# Mutations in a minibinder against the RNA-binding protein KhpA

Target, KhpA from the Terrabacteria group (possibly a single domain): MAIVDPGFDDVDAGEPDEREPEPQPSEAGEGTASGAPVEELRGLVLYLAGNLVDDPEGVDVEAQQRGAAVHLTLRVPADELGKVIGRQGRIARAIRTAVTIAGARSNLRASLDIEG

Starting binder, 64 residues: NSPEEFDDAGDIETIIEALEDAIDALEETAEEYKEKGDNPEKYEGLLKLIPDFKEMLEEYKAKQ

Predicted complex (target, then binder):
């Protein structure tokens, strides 16, 4: 029986858990989507795309958050995709600009994919 | 984790340029709808978006 530890008293690790630095404001509980800011980003994309398509009810936006990164996916009907993309992709770029700015205001790095 | 999208350190200039390009694209599209005349609701939607982008642009210009 050799659980001999020469000083099993020395394991008074009073606070082994406490060595962890503390909670930064990052509560990045990764995977825990942070409600309001992510919802604001989804609402922004819905607002922008809804003003560009003929049928806003056909527009859908999903959001996935990993830490401070938020990936949004905008889905529109295929026959309206050109309205959201625009000539040379410039409308899509405008939408992405707004999303990135809004994300930064909430300390999130937001990105957007557009699918049809 | 990737700070290169809208970077921090010269961000204001990059953001201003991106907003100006966005406004140009929206105005160009609105003018096309106006000339065609067959989608007045979309023309109106674009007219609502342009001021929102211009307001953001003015906010960032004031930070220079």
């Amino acid at each position: 029986m050799a659980i001999v530890d020469p000083g099993f008293d020395d394991v008074d690790a009073g606070e082994p858990d406490e060595r962890e630095p503390e909670p930064q404001p990052s509560e990045a509980g990764e995977g825990t989507a942070s409600g309001a800011p992510v919802e604001e980003l989804r609402g922004l994309v819905l607002y922008l795309a809804g003003n560009l398509v003929d049928d806003p009810e056909g527009v859908d936006v999903e959001a996935q958050q990993r830490g401070a990164a938020v990936h949004l996916t905008l889905r529109v009907p295929a026959d309206e995709l050109g309205k959201v993309i625009g000539r040379q992709g410039r409308i899509a770029r405008a939408i992405r600009t707004a999303v990135t700015i809004a994300g930064a205001r909430s300390n999130l790095r937001a990105s957007l994919d557009i699918e049809g | 984790n990737s700070p290169e999208e809208f970077d921090d350190a010269g961000d204001i200039e990059t953001i201003i340029e991106a907003l100006e390009d966005a406004i140009d694209a929206l105005e160009e599209t609105a003018e096309e709808y106006k000339e065609k005349g067959d989608n007045p609701e979309k023309y109106e939607g674009l007219l609502k978006l342009i001021p929102d982008f211009k307001e953001m642009l003015e906010e960032y210009k004031a930070k220079q």

The site on KhpA is mostly helical. Leu48, Leu52, Ile91, Ala94, Ile95, Ala98 and Ile101 form a nonpolar surface, accompanied by Tyr47, Asn51 and Thr97 and by the charged Asp54, Arg90, Arg93 and Arg105. The binder lays two helices against it. All structures and binding effects here are computed predictions, not experimental measurements.

Each design mutates the best design so far, initially the starting binder, and is compared with it.

## Design 1

L26S+K42A+L49H gives much lower predicted affinity. The complex cannot be modelled reliably, so only the former contacts are known. In binder helix 2, Leu49 lies against target Tyr47, Leu48, Asn51 and Leu52, and Lys42 pairs with target Asp54. In helix 1, Leu26 grazes target Ile91. Replacing both leucines with polar residues while removing the charge plausibly weakens packing and electrostatics together.

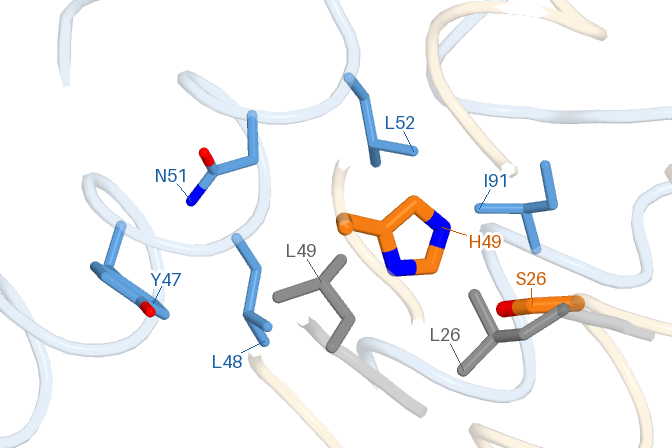
L49H and L26S near target Tyr47, Leu48, Leu52 and Ile91, with old side chains gray, new ones orange and target residues blue. Dashes in these pictures mark polar contacts in a single prediction; the description keeps to bonds found in a majority of the models.

## Design 2

E5D+L19F+L49P is inferior by the score. Binder Phe19 extends the leucine's contact with target Ile101 to Thr97 and Ala98, while loop position 5 stays unengaged. Binder Pro49, however, only brushes target Leu48, and the salt bridge from binder Lys42 to target Asp54 disappears. Proline lacks leucine's reach and disrupts helical hydrogen bonding, which may outweigh any gain at position 19.

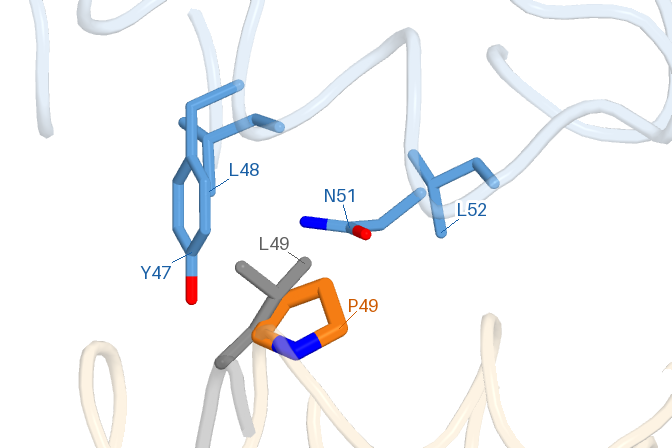
L49P beside target Tyr47, Leu48, Asn51 and Leu52.

## Design 3

L19F+L46N+L49Q is expected to hurt greatly. No dependable binding geometry emerges. Binder Leu46 and Leu49 both cover target Leu52, and amide side chains are probably poor substitutes against that nonpolar residue. Phe19 is compatible with a modelled interface in design 2, making it the less likely cause.

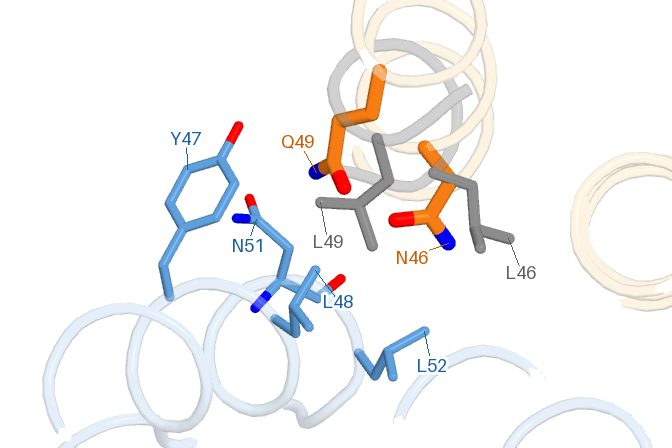
L49Q and L46N overlaid on the earlier pose, near target Tyr47, Leu48, Asn51 and Leu52.

## Design 4

With K42M+L49A+E59D, predicted affinity is far lower. The binder's placement is uncertain, but all three sites are helix 2 contacts. Methionine cannot replace the charge of binder Lys42 at target Asp54, and alanine offers less surface than Leu49. Aspartate keeps the charge of binder Glu59 but may be too short to reach target Arg105.

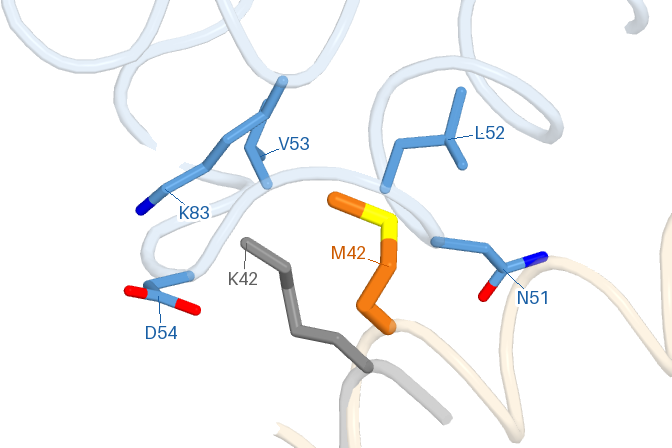
K42M near target Leu52, Val53, Asp54 and Lys83.

## Design 5

N1E+A25Q+T29I is markedly inferior by the score. Binder Asn1 has no lasting contact, whereas Ala25 and Thr29 in helix 1 rest against target Arg90 and Ile91, respectively. Larger side chains could crowd this close approach, although no trustworthy complex is available to show it.

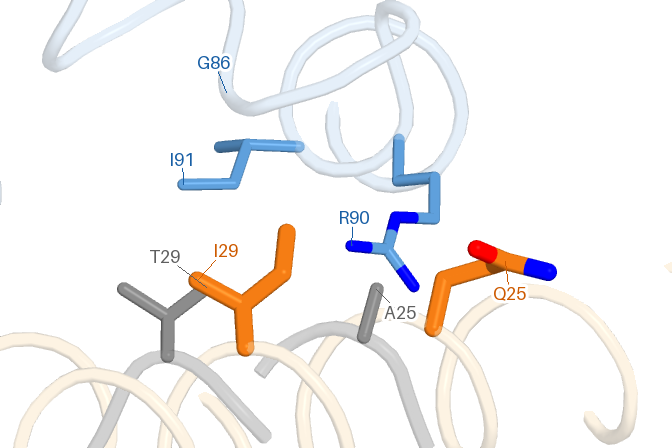
A25Q and T29I near target Gly86, Arg90 and Ile91.

## Design 6

A22I+Y33K+F53W is expected to hurt substantially. The model does not settle on an interface. Binder Ala22 and Phe53 both meet target Ala94, with Phe53 also reaching Leu48 and Ala98, so enlarging both may overfill a shared space. Binder Tyr33 has no persistent target contact to lose at this stage.

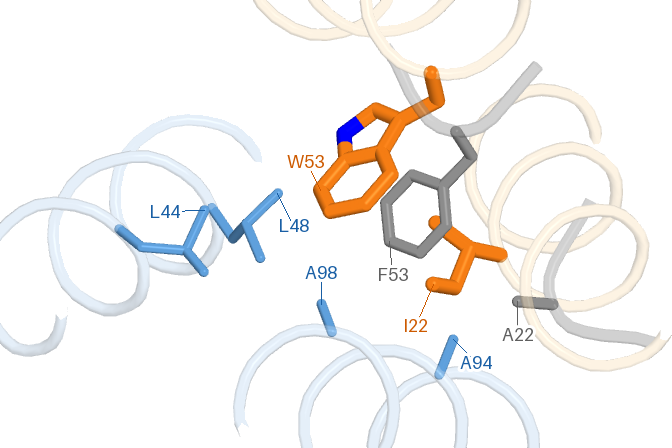
F53W and A22I near target Leu44, Leu48, Ala94 and Ala98.

## Design 7

A25T+L26F+Q64L gives higher predicted affinity and becomes the best design so far. Where binder Leu26 only skims target Ile91, Phe26 sits against Leu48, Ala94 and Ile95. Binder Thr25 keeps the contact with target Arg90 and adds Ile91 and Ala94, while Leu64 stays unengaged. Fuller coverage of the nonpolar surface is a likely explanation, though no mutation is isolated.

The binder also shifts. Its Tyr33 and Lys42 now hydrogen-bond to the backbone of target Leu52 and Val53, respectively. Binder Lys42 leaves the like-charged target Lys83, and binder Glu32 loses its salt bridge to target Arg87.

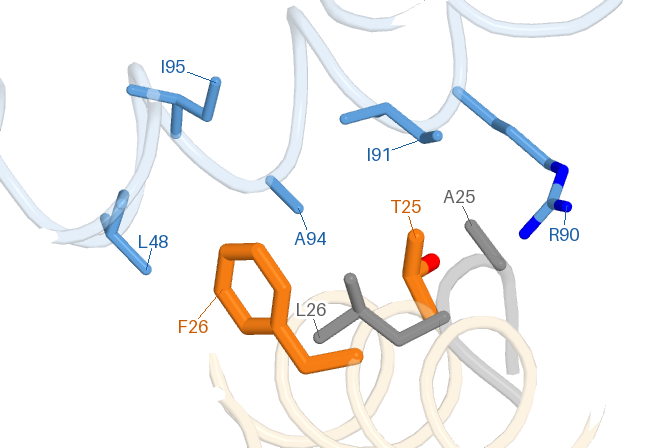
A25T and L26F beside target Leu48, Arg90, Ile91, Ala94 and Ile95.

## Design 8

E44Y+L49V+F53L is far inferior by the score. The contacts do not explain the loss. Binder Val49 still meets target Tyr47 and Leu48, binder Leu53 still meets target Ala98, and position 44 stays free. Binder Met56 even gains contact with target Ala102. The smaller side chains may simply fill the same spaces less well.

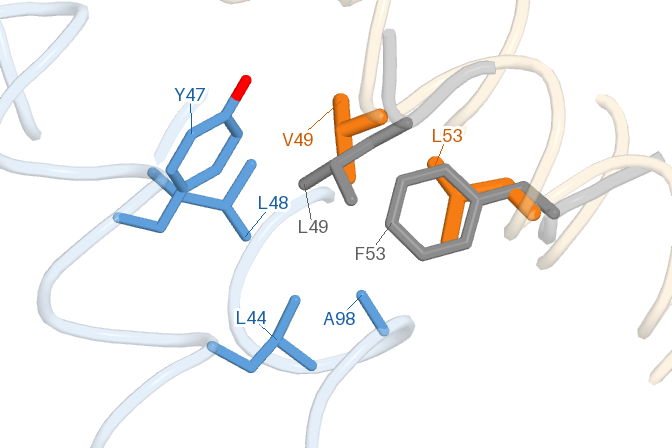
L49V and F53L near target Leu44, Tyr47, Leu48 and Ala98.

## Design 9

Predicted affinity is much lower for K48Y+L49V+D52K. Its binding mode is unresolved. Beforehand, binder Lys48 only grazes target Tyr47 and binder Asp52 has no stable partner, leaving Leu49 as the main contact altered. Valine is shorter and less favorable in helices, though the charge reversal at position 52 could also contribute.

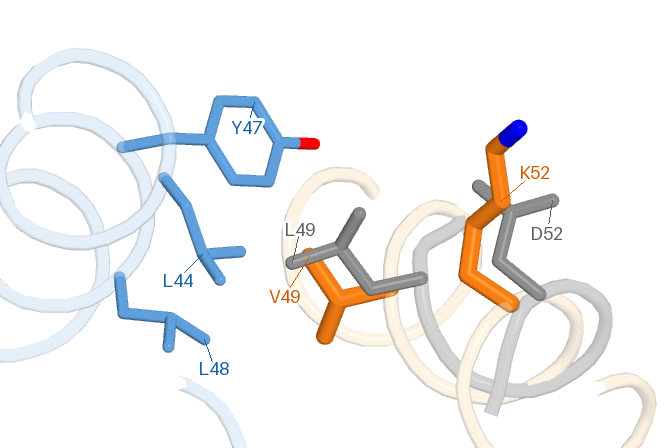
L49V and D52K overlaid on the earlier pose, near target Leu44, Tyr47 and Leu48.

## Design 10

F26Y+L49Y+Y60K is expected to hurt severely. No reliable complex results. Tyrosine at binder position 26 would bring a hydroxyl toward nonpolar target Leu48 and Ile95, and at position 49 may be too bulky beside target Tyr47. Lysine also replaces the ring that binder Tyr60 rests on target Ile101.

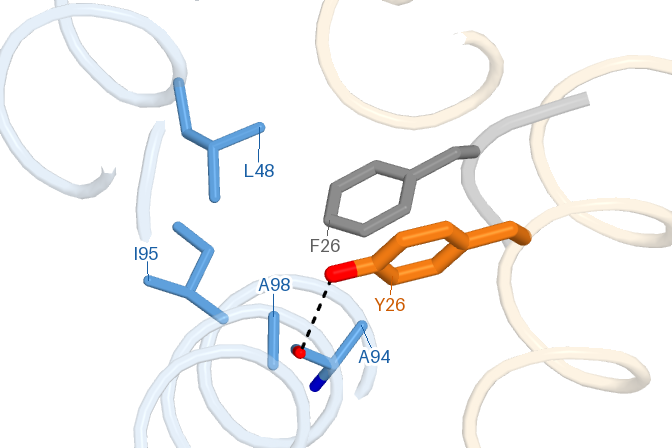
F26Y near target Leu48, Ala94, Ile95 and Ala98.

## Design 11

By the score, A22F+F26L+K48W is greatly inferior. The binder cannot be placed with confidence. Its Ala22 lies against target Ala94 and Thr97, where a ring may not fit, and Trp48 adds bulk near target Tyr47. Leu26 gives up the phenylalanine's broad surface, but the starting binder accommodates it, so crowding at position 22 is a stronger suspect.

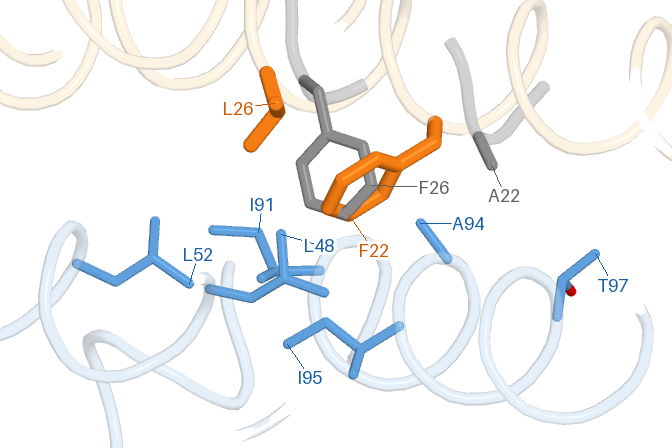
A22F and F26L near target Leu48, Ile91, Ala94, Ile95 and Thr97.

## Design 12

L19F+E32Y+M56G leaves predicted affinity far lower. The interface becomes indeterminate. Glycine removes the side chain that binder Met56 lays against target Arg105 and may loosen helix 2. Binder Phe19 alters a contact with target Ile101, while Glu32 no longer has a steady partner to lose.

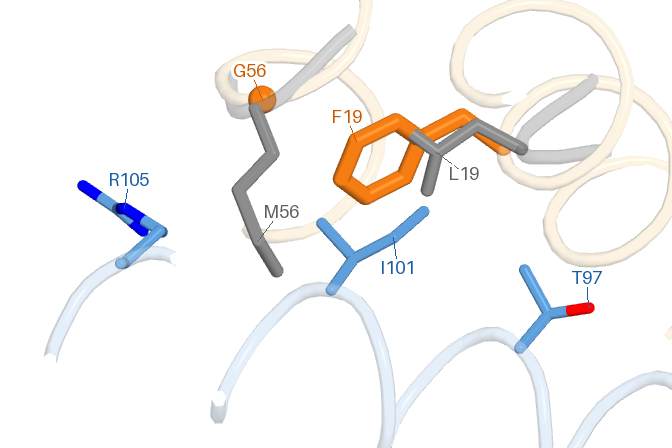
M56G and L19F overlaid on the earlier pose, near target Thr97, Ile101 and Arg105.

## Design 13

Y33L+K42I+E59D is expected to hurt a great deal. No convincing arrangement is found. Leucine and isoleucine side chains cannot supply the hydrogen bonds that binder Tyr33 and Lys42 make to the target backbone, nor the salt bridge to target Asp54. Binder Asp59 again shortens the partner of target Arg105.

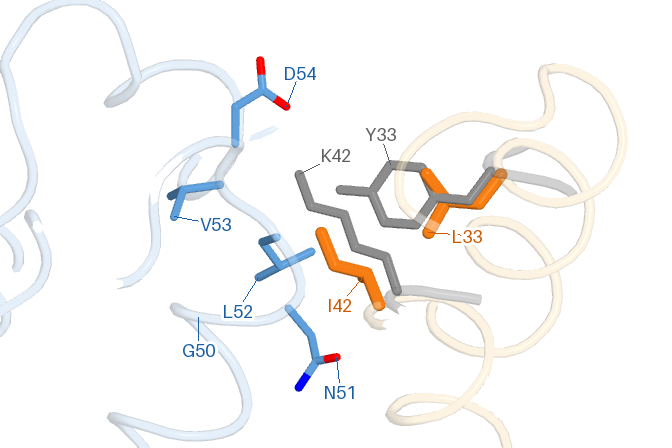
K42I and Y33L overlaid on the earlier pose, near target Asn51, Leu52, Val53 and Asp54.

## Design 14

F26I+E32I+K42E scores as strongly inferior. Its docking is ambiguous. Binder Glu42 would face target Asp54 with a like charge, probably turning attraction into repulsion. Binder Ile26 also lacks the ring that spans target Leu48, Ala94 and Ile95, whereas position 32 is unengaged beforehand.

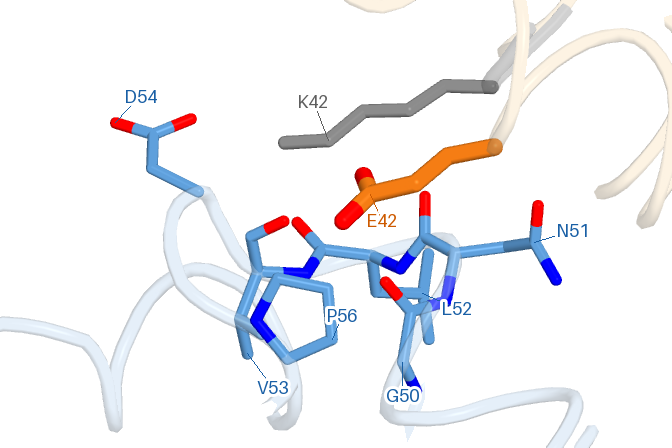
K42E overlaid on the earlier pose, near target Asn51, Val53 and Asp54.

## Design 15

For A22L+L46F+F53D, predicted affinity is sharply lower. The model yields no credible interface. Binder Asp53 would put a charge where phenylalanine covers target Ala98. Binder Leu22 may crowd target Ala94 and Thr97, and binder Phe46 may not fit where leucine meets target Asn51 and Leu52.

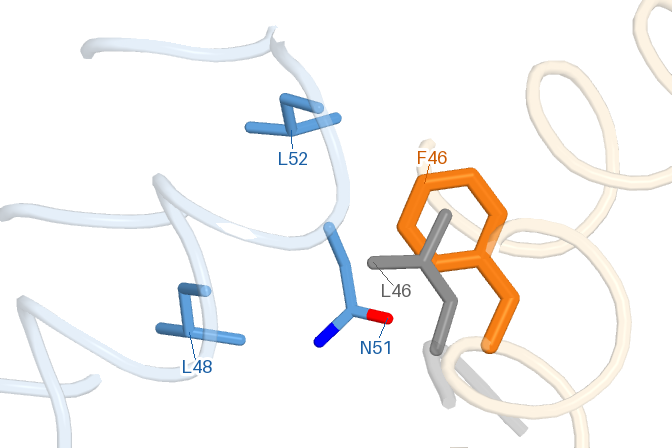
L46F near target Leu48, Asn51 and Leu52.

## Design 16

I15N+K48Y+M56I is superior by the score and is carried forward as the best design so far. In binder helix 2, Ile56 keeps the methionine's contact with target Arg105 and adds Ile101, a suitable partner for a branched hydrocarbon. Binder Asn15 still meets target Ile101, and binder Tyr48, like the lysine, only skims target Tyr47.

Ile56 may account for the gain, but it is not isolated and some contacts are lost. Binder Leu19 leaves target Ile101, and binder Lys42 releases target Asn51 and the Val53 backbone while keeping its salt bridge. K48Y also appears in design 9, which suggests that the loss there comes from its companions.

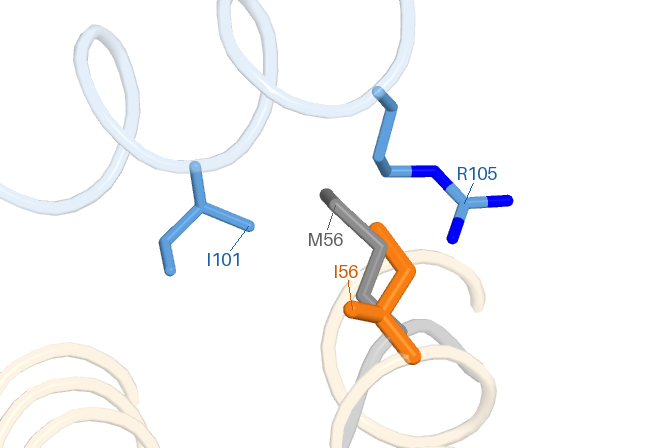
M56I beside target Ile101 and Arg105.

## Design 17

E4F+T29V+E44Y is expected to hurt. Binder positions 4 and 44 have no steady target contact before or after, so the new rings probably offer the interface little. Binder Val29 rests on target Ile91, which threonine only brushes. Binder Leu19 replaces Asn15 against target Ile101, and binder Tyr33 and Lys42 gain hydrogen bonds to the target backbone. These contacts do not account for the decline.

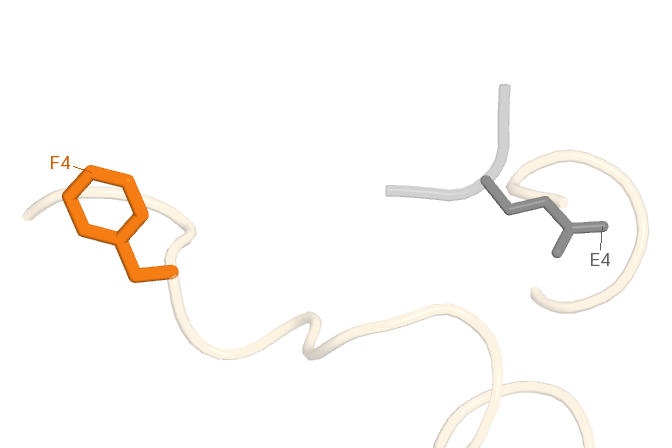
E4F, with the old binder overlaid on the new pose and no target residue close enough to draw.

## Design 18

D21E+T29V+D38N gives lower predicted affinity. Binder Glu21 preserves the salt bridge to target Arg93, binder Val29 again rests on target Ile91, and loop position 38 stays free. Binder Lys42 gains contact with target Asn51 and hydrogen bonds to the backbone of Gly50 and Val53, but loses its salt bridge to Asp54. That exchange may be unfavorable, although T29V, shared with design 17, could also be responsible.

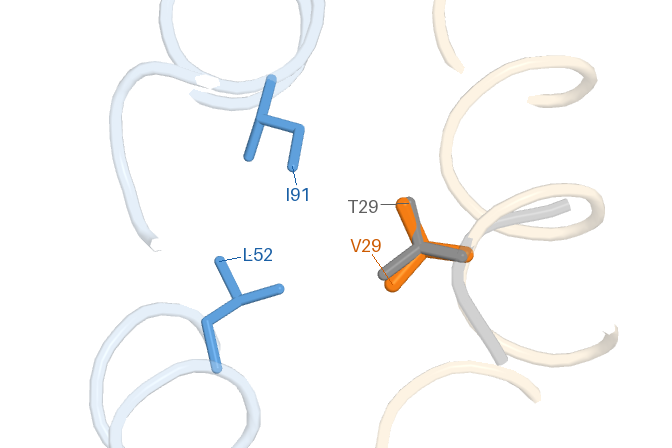
T29V beside target Leu52 and Ile91.

## Best design

Design 16 is the best overall. It carries I15N+A25T+L26F+K48Y+M56I+Q64L, with a confidently modelled interface and higher predicted affinity than the starting binder.

Final sequence: NSPEEFDDAGDIETNIEALEDAIDTFEETAEEYKEKGDNPEKYEGLLYLIPDFKEILEEYKAKL

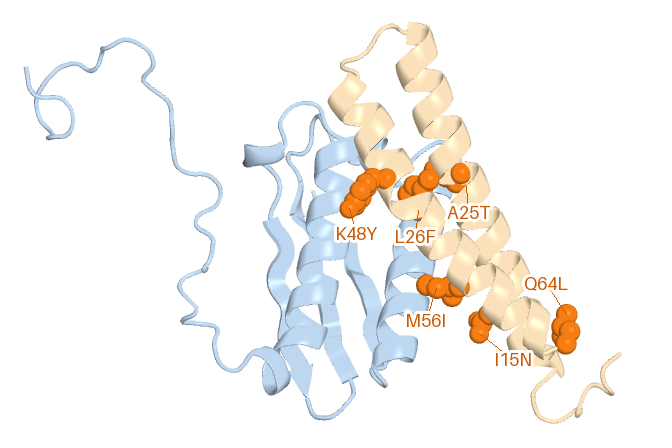
The final complex, with the target pale blue, the binder pale orange and side chains that differ from the start as orange spheres.

## What KhpA wants from a binder

The predictions favor closely fitted nonpolar side chains at the center. Binder Phe26 covers target Leu48, Ala94 and Ile95, and binder Leu49 meets target Tyr47 and Leu48. Every design replacing Leu49 is inferior by the score. Binder Leu46 and Phe53 cover target Leu52 and Ala98, respectively, while binder Ile56 and Tyr60 meet target Ile101. Compact residues suit the close approach of helix 1, namely alanine at position 22 and threonine at 25 and 29.

Around this core, the model favors complementary charges: binder Lys42 for target Asp54, and binder Asp21, Glu28 and Glu59 for target Arg93, Arg90 and Arg105, respectively. Binder Tyr33 adds a hydrogen bond to the backbone of target Leu52.

The predictions argue against bulk at binder position 22, polar or smaller replacements at 46, 49 and 53, oversized rings at those same sites, glycine at 56 and loss of the positive charge at 42. Because the mutations come in groups, these preferences are inferences, strongest where several designs agree.